# Substitutions in a nanobody against a Mut7-C RNAse domain protein

The target is a Mut7-C RNAse domain-containing protein from a Poribacteria bacterium.

Target sequence: MLGASDPKFLADENVGKLGRWLRILGYDVAYQSPALDAQLALKALRENRIILTRDREFVERRMVERYLLLASQDPIEQLKQVIQTFHLKLDRNSFFTRCLDCNTAIESVPKAEVQSVVPDYVYRTQDQFHRCPTCNKLFWAGSHTTNFQDWLKRVNGT

Starting nanobody, numbered sequentially along the chain: QVQLVESGGGLVQTGGSLRLSCAASGRTSSIFAMGWFRQAPGKEREFVSSILGYSDRTFYANSVKGRFTISRDNAKNTVYLQMNSLKAEDTAVYYCAARTVPRPSNRKPSDYNYWGQGTQVTVSS

Structure prediction before any mutation:
Amino acid sequence: MLGASDPKFLADENVGKLGRWLRILGYDVAYQSPALDAQLALKALRENRIILTRDREFVERRMVERYLLLASQDPIEQLKQVIQTFHLKLDRNSFFTRCLDCNTAIESVPKAEVQSVVPDYVYRTQDQFHRCPTCNKLFWAGSHTTNFQDWLKRVNGT
Amino acid sequence: QVQLVESGGGLVQTGGSLRLSCAASGRTSSIFAMGWFRQAPGKEREFVSSILGYSDRTFYANSVKGRFTISRDNAKNTVYLQMNSLKAEDTAVYYCAARTVPRPSNRKPSDYNYWGQGTQVTVSS
Repeated sequence: MLGASDPKFLADENVGKLGRWLRILGYDVAYQSPALDAQLALKALRENRIILTRDREFVERRMVERYLLLASQDPIEQLKQVIQTFHLKLDRNSFFTRCLDCNTAIESVPKAEVQSVVPDYVYRTQDQFHRCPTCNKLFWAGSHTTNFQDWLKRVNGT
Repeated sequence: QVQLVESGGGLVQTGGSLRLSCAASGRTSSIFAMGWFRQAPGKEREFVSSILGYSDRTFYANSVKGRFTISRDNAKNTVYLQMNSLKAEDTAVYYCAARTVPRPSNRKPSDYNYWGQGTQVTVSS
């Protein structure tokens, strides 16, 4: 599990998909849109977050301390750049531990409690379920994408 | 602006131990990594160890793995290098370095944009 000693990020609106993908890996990523650049810079400073953006003018602001300008418009290449630049852990125990929409830690839910609310084939094939305490959304392996393993291979490269 | 001050160098016998400290001041919240380099007379400055400013990841030169440990005290903005089982070839001036730009590389002197003045470590038999 990722903890207090792991980096936190703030994703600008121009890299929102990148932010959601970092949340899949278990990283704490703030995202606020719409928001003024000054509000985002202050939030990142106060919460000790690394700003992720493609906007050069944003990072030239005085309050911006740690940041990364993303070189590519392709979210996969953006994610590779973030992982490589910050030496991020790809810890399988941290995957799907954070809600994509709310950025909150998701909680284990007993399988028996979800039988009536998930598709039958999901219930028959999945052993572990989680719920976001903020938005009440359920999560299981593959609930975000059917090609997660292929996505993970593309992110890891080689 | 970041300023780095090393301390803890000195004379020690082979097999002995020494702990170096590097206190950072100024805009320390902008630091992505801090590290130690060393330079023996007539040689180029070489990488010893580094630690990231935003995580607990640490890196070591092969020649010091298992003998040296880098650590960080965030409350004091200080990085430490614990050097055990010292050898004559560890004799050098040790420099603290800091990087305030995002980069994947952290093992080259050119990766770091702030440097301390250095502290001498001498290992005698």

Every structure and outcome here is computed, not measured, with effects on binding read from how the predicted interfaces score.

## Lysine in place of Arg103

What does lysine in place of Arg103 do in the binder's CDR3? It leaves the score about level, so the starting design remains the incumbent. Arginine only grazes target Thr85 and His87, and lysine grazes Thr85 alone. The substitution keeps the positive charge and has little contact to disturb.

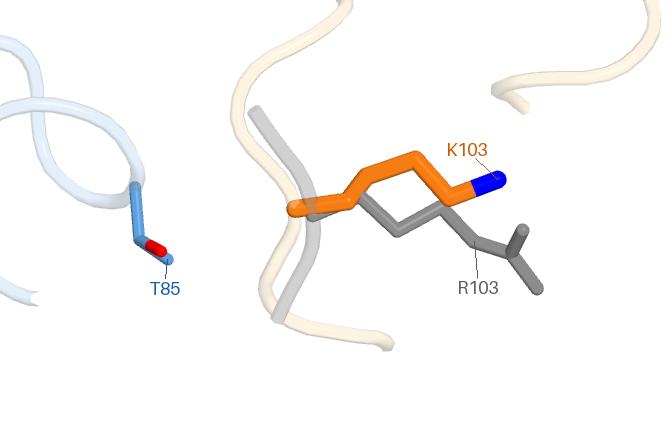
Lysine (orange) in place of binder Arg103 (gray), with target Thr85 in blue. Throughout, dashed lines are the polar contacts of just the one model drawn; the description keeps to bonds found in a majority of the models.

## Arginine in place of Ser29

How does CDR1 take to arginine in place of Ser29? The variant is superior by the score and becomes the incumbent. Serine hydrogen-bonds to target Glu65, whereas the longer arginine lies against target Leu45 and Glu65 and makes a backbone hydrogen bond to Arg66. Binder Ser30 picks up a hydrogen bond to that glutamate. A positive charge near an acidic residue may also help.

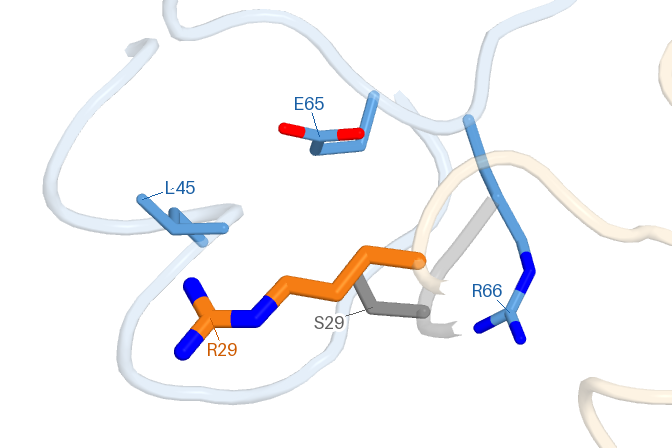
Arginine in place of binder Ser29, with target Leu45, Glu65 and Arg66.

## Leucine in place of Arg29

What follows from leucine in place of the new Arg29? By the score it is inferior, and arginine stays. Leucine keeps the contacts with target Glu65 and Arg66 but misses Leu45. Nearby, binder Arg27, Ser30 and Ile31 lose hydrogen bonds to target Val64, Glu65 and Arg66 respectively, suggesting that the branched, nonpolar side chain unsettles the loop.

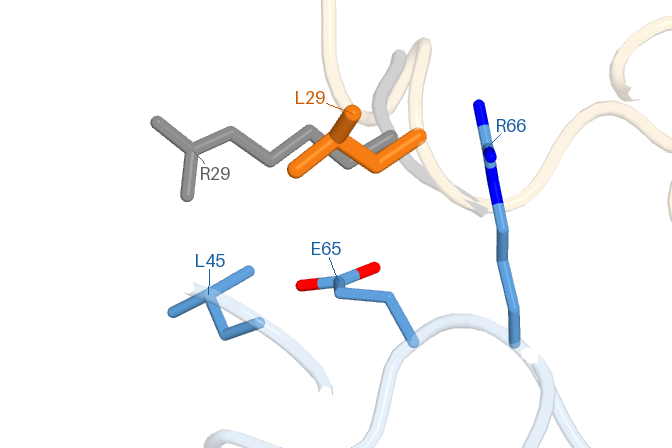
Leucine in place of binder Arg29, with target Leu45, Glu65 and Arg66.

## Asparagine in place of Arg27, tryptophan in place of Ile31

What if CDR1 receives both asparagine in place of Arg27 and tryptophan in place of Ile31? The pair is far inferior by the score and is discarded. In the incumbent, Arg27 forms a salt bridge with target Glu65 and hydrogen-bonds to the backbone of Arg62 and Val64, while binder Ile31's backbone bonds to target Arg66. The variant cannot be placed reliably on the target. Lost charge, added bulk or both could be responsible.

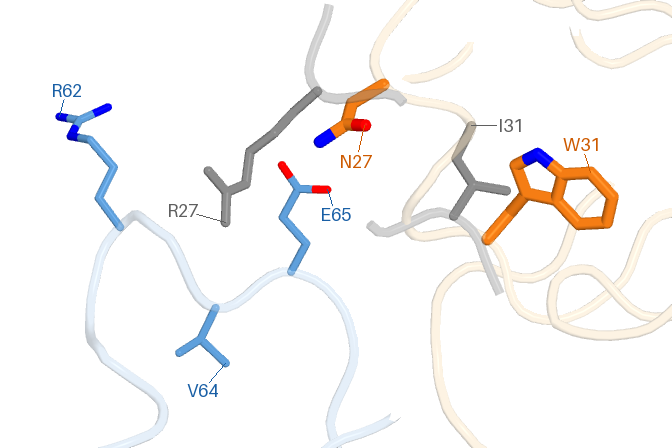
Asparagine and tryptophan in place of binder Arg27 and Ile31, with target Arg62, Val64 and Glu65.

## Asparagine in place of Arg103

Does asparagine in place of Arg103, which removes a CDR3 charge, make a difference? The score hardly moves, and the incumbent stands. Asparagine brushes target Thr85, and binder Pro104 settles against that threonine, while binder Ser30 loses its bond to target Glu65. Neither length nor charge seems important at position 103.

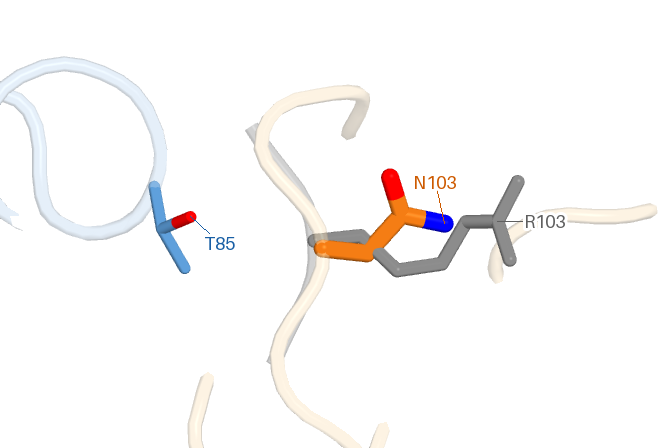
Asparagine in place of binder Arg103, with target Thr85.

## Serine in place of Gly53, glutamine in place of Asn106

How do serine in place of Gly53 in CDR2 and glutamine in place of Asn106 in CDR3 fare together? They prove superior by the score, and both are carried forward. Glycine's backbone hydrogen bond to target Arg66 gives way to a light touch from serine. Glutamine, a methylene longer, rests against target His87, which asparagine scarcely reaches. Binder Arg27 also closes on target Glu65, and binder Asp56 bonds to target Ser5. Neither substitution can be credited alone.

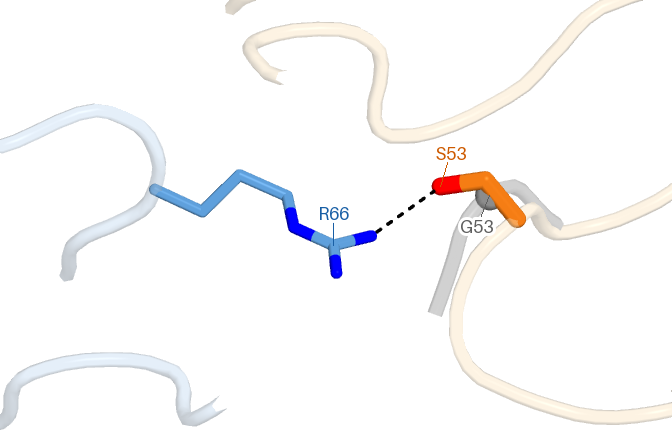
Serine in place of binder Gly53, with target Arg66.

## Alanine in place of Pro102

What happens to CDR3 with alanine in place of Pro102? The result is superior by the score and takes over as incumbent. Both side chains sit against target Leu68 and Phe86, so a methyl group appears sufficient for this hydrophobic spot. Binder Ser30 gains contact with target Glu65. Removing proline's ring may let the loop relax, but the contacts offer no clear explanation.

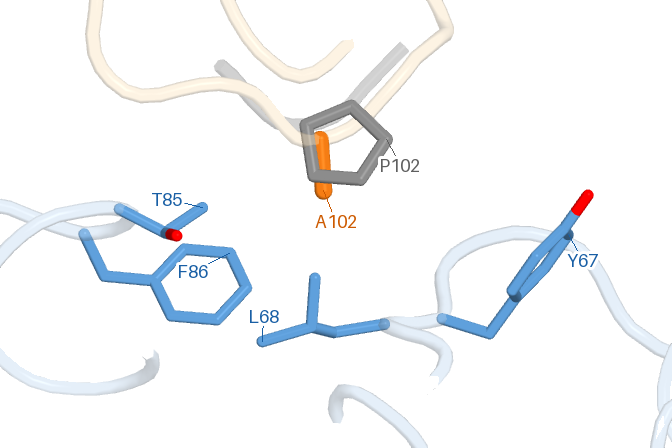
Alanine in place of binder Pro102, with target Tyr67, Leu68, Thr85 and Phe86.

## Valine in place of Arg27

Where does valine in place of Arg27 leave the design? Inferior by the score, so CDR1 keeps its arginine. Short and nonpolar, valine only skims target Glu65 and can supply neither the salt bridge nor the bonds to the target backbone at Arg62 and Val64. Binder Ala102 also parts from target Leu68. This step isolates position 27 and suggests that arginine's reach and charged tip matter there.

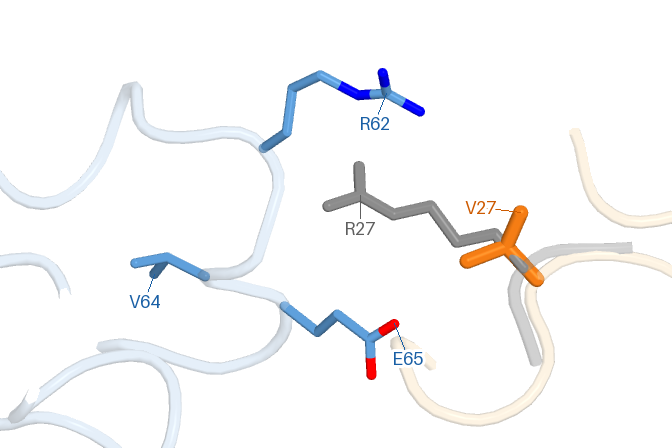
Valine in place of binder Arg27, with target Arg62, Val64 and Glu65.

## Glycine in place of Arg29

What comes of glycine in place of Arg29, leaving no side chain at all? The designs are about equal by the score, and arginine is retained. Glycine gives up target Leu45 and makes only glancing contact with Glu65 and Arg66, while binder Arg27 loses its salt bridge. The contacts do not explain the tie. Arginine's earlier advantage over serine and leucine may depend on loop shape or on the surrounding sequence.

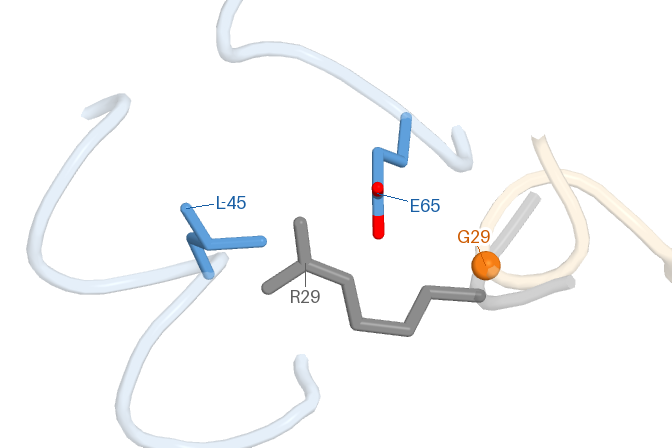
Glycine in place of binder Arg29, with target Leu45 and Glu65.

## Arginine in place of Ser55

How does CDR2 respond to arginine in place of Ser55? The score is essentially unchanged, so serine stays. Serine lightly touches target Ser5 and Pro7. Arginine instead bonds to the backbone of target His87 and lies along Lys89, bringing like charges together. Binder Asp56 loses its bond to target Ser5, and binder Gln106 its packing with target His87. Gains and costs plausibly cancel.

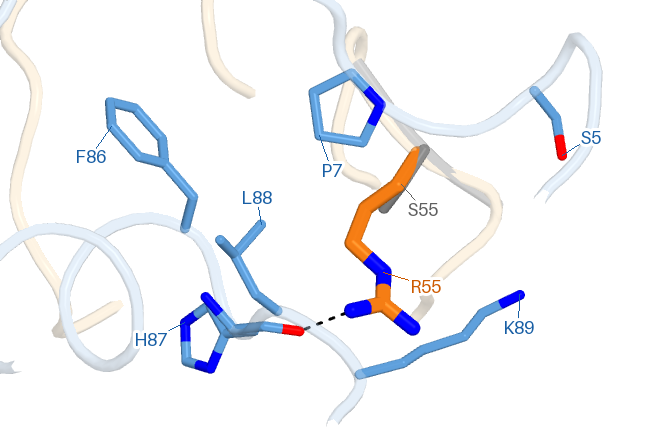
Arginine in place of binder Ser55, with target residues including Ser5, Pro7, His87 and Lys89.

## Phenylalanine in place of Tyr54, lysine in place of Arg57

What about phenylalanine in place of Tyr54 with lysine in place of Arg57, both in CDR2? Together they are inferior by the score and are dropped. The ring still meets target Pro7, Ile50 and Phe86, but without a hydroxyl it loses the bond to Phe86's backbone. Lysine does not keep arginine's bond to the backbone of target His87.

Binder Ser55 gains a backbone bond with target Ser5, but binder Ser53, Asp56 and Ala102 lose contacts with target Arg66, Ser5 and Leu68 respectively. Even conservative substitutions can disturb a polar network, though the cost cannot be assigned to either one.

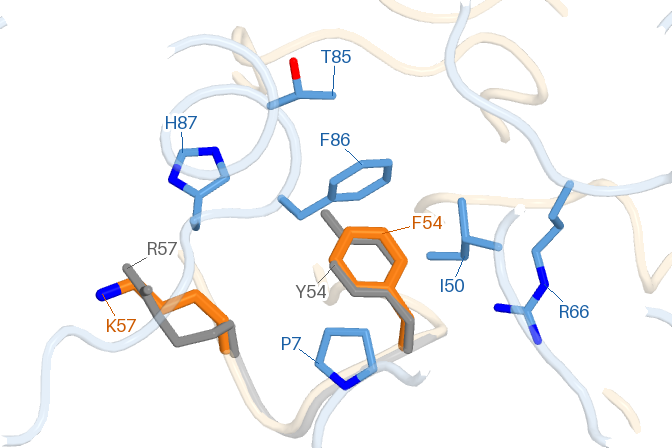
Phenylalanine and lysine in place of binder Tyr54 and Arg57, with target residues including Pro7, Ile50, Phe86 and His87.

## Threonine in place of Leu52

What is the effect of threonine in place of Leu52 in CDR2? It scores on a par with the incumbent and is not adopted. Leucine leans on target His87, while the smaller threonine finds no lasting partner. Binder Tyr54 gains a hydrogen bond to that histidine, perhaps compensating, although binder Asp56 loses its bond to target Ser5.

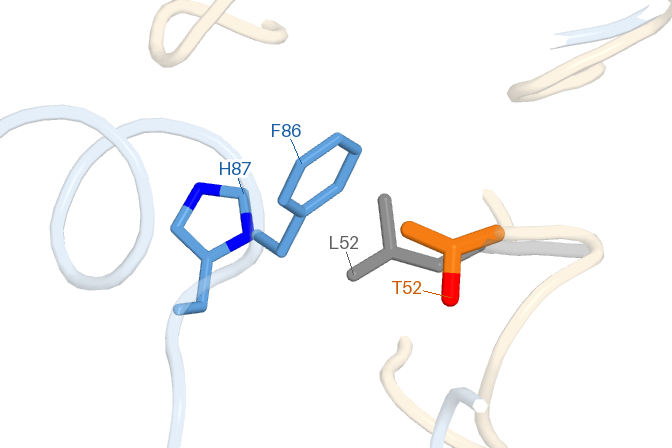
Threonine in place of binder Leu52, with target Phe86 and His87.

## Leucine in place of Phe32

How does leucine in place of Phe32 perform in CDR1? This step is inferior by the score, and phenylalanine remains. The aromatic ring spans target Ile50, Arg66 and Phe86, whereas leucine reaches only Arg66. Hydrogen bonds from binder Ser53 to target Arg66 and from binder Asp56 to target Ser5 also disappear. The site seems to need the ring's breadth as well as its hydrophobicity.

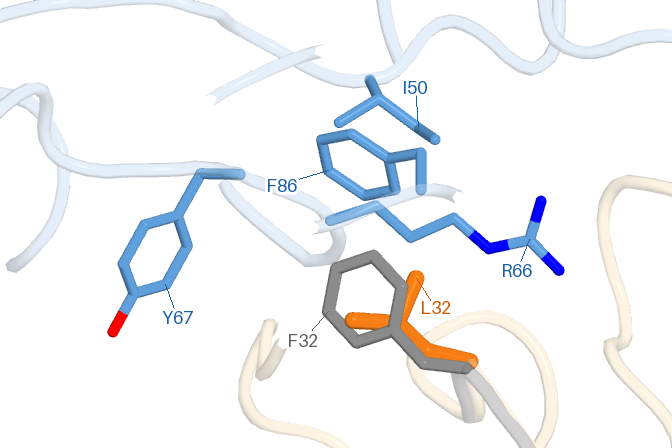
Leucine in place of binder Phe32, with target Ile50, Arg66, Tyr67 and Phe86.

## Aspartate in place of Ile31, valine in place of Tyr54

What results from aspartate in place of Ile31 in CDR1 and valine in place of Tyr54 in CDR2? By the score the variant is far inferior, and the incumbent holds. Ile31 has only marginal contact with target Arg66, but binder Tyr54 covers target Pro7, Ile50 and Phe86. No trustworthy arrangement of the new complex emerges. Losing the ring is a plausible cause, although the added negative charge may contribute.

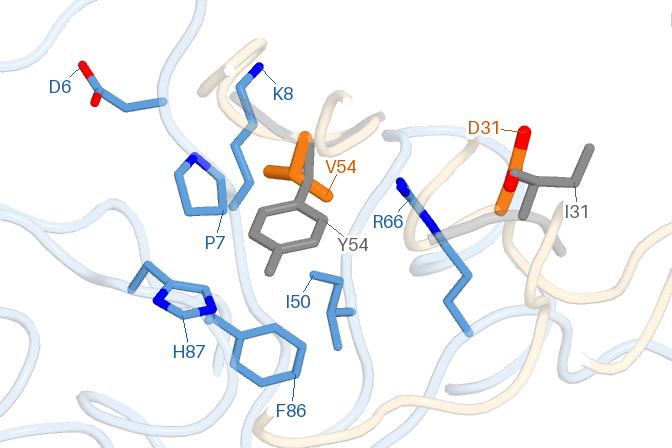
Aspartate and valine in place of binder Ile31 and Tyr54, laid onto the earlier design's pose, with target residues including Pro7, Ile50, Arg66 and Phe86.

## Threonine in place of Pro104

What does threonine in place of Pro104 bring to CDR3? A design that is inferior by the score, so proline is kept. The backbone hydrogen bond to target His87 survives, but the ring's fit against target Thr85 is gone, and binder Ala102 leaves target Leu68. Proline's shape or rigidity appears useful here, unlike at position 102.

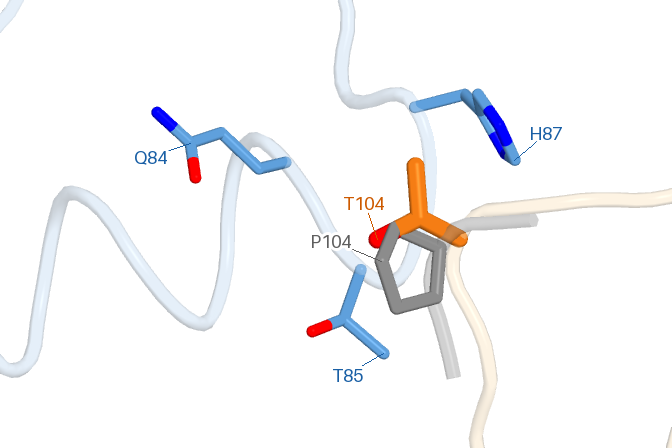
Threonine in place of binder Pro104, with target Gln84, Thr85 and His87.

## Aspartate in place of Phe32

How does the binder fare with aspartate in place of Phe32? It is far inferior by the score, and the substitution is set aside. The ring it replaces nestles among target Ile50, Arg66 and Phe86, and the prediction now finds no dependable placement. Aspartate could in principle pair with that arginine, but a small charged group probably suits the hydrophobic neighbours even less than leucine does.

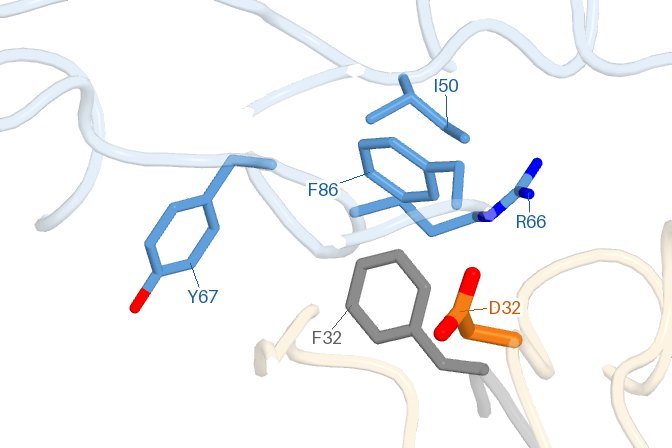
Aspartate in place of binder Phe32, with target Ile50, Arg66, Tyr67 and Phe86.

## Glutamine in place of Arg99

What happens with glutamine in place of Arg99 in CDR3? The variant is superior by the score and becomes the incumbent. Neither residue has a persistent target contact, while binder Ser30 and Ala102 lose their packing against target Glu65 and Leu68 respectively. The contacts do not account for the gain, which might arise indirectly from charge or loop shape.

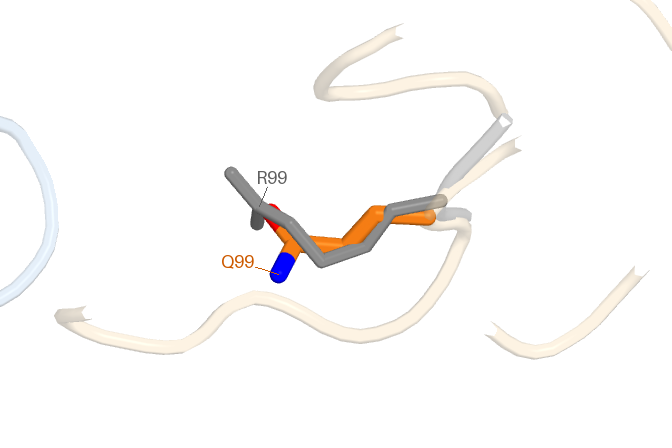
Glutamine in place of binder Arg99, with no target residue near enough to draw.

## The resulting design and what the target wants

The best design overall is far superior to the start by the score. It carries arginine in place of Ser29, serine in place of Gly53, glutamine in place of Arg99, alanine in place of Pro102 and glutamine in place of Asn106, and its interface is predicted with confidence.

Final sequence: QVQLVESGGGLVQTGGSLRLSCAASGRTRSIFAMGWFRQAPGKEREFVSSILSYSDRTFYANSVKGRFTISRDNAKNTVYLQMNSLKAEDTAVYYCAAQTVARPSQRKPSDYNYWGQGTQVTVSS

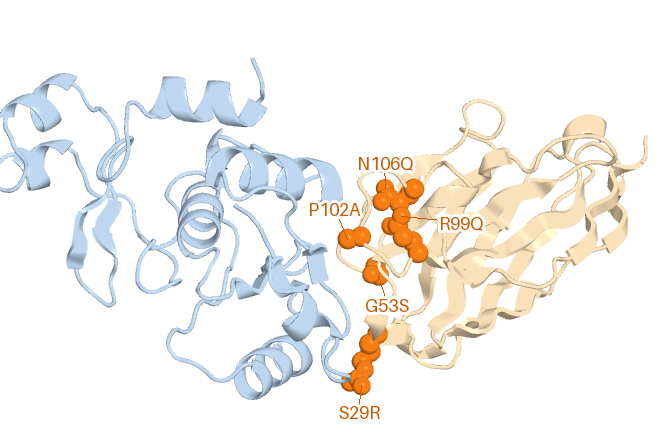
The whole final complex, with the target pale blue, the binder pale orange and side chains that differ from the start as orange spheres.

The predictions favor aromatic side chains at binder positions 32 and 54, covering the target's hydrophobic patch around Ile50 and Phe86. The evidence is firmest for Phe32, since Tyr54 is only changed alongside other residues. They also favor arginine at binder position 27, reaching target Glu65 and the nearby backbone. Binder Arg29 joins it in a salt bridge to that glutamate in the final model, though glycine scores comparably when tried.

Along target Thr85, Phe86 and His87, the predictions favor a small alanine at binder position 102 and proline at 104. Binder Gln106, bonded to target His87, is favored jointly with binder Ser53, which ends up bonded to target Arg66. Neutral glutamine is preferred to arginine at binder position 99, while positions 52, 55 and 103 tolerate the substitutions tried.

For predicted binding, the changes to avoid are shrinking the aromatic residues, putting a negative charge at position 32, shortening Arg27 to an uncharged residue, placing leucine at 29 or threonine at 104, and giving up the hydrogen-bonding groups of Tyr54 and Arg57 together.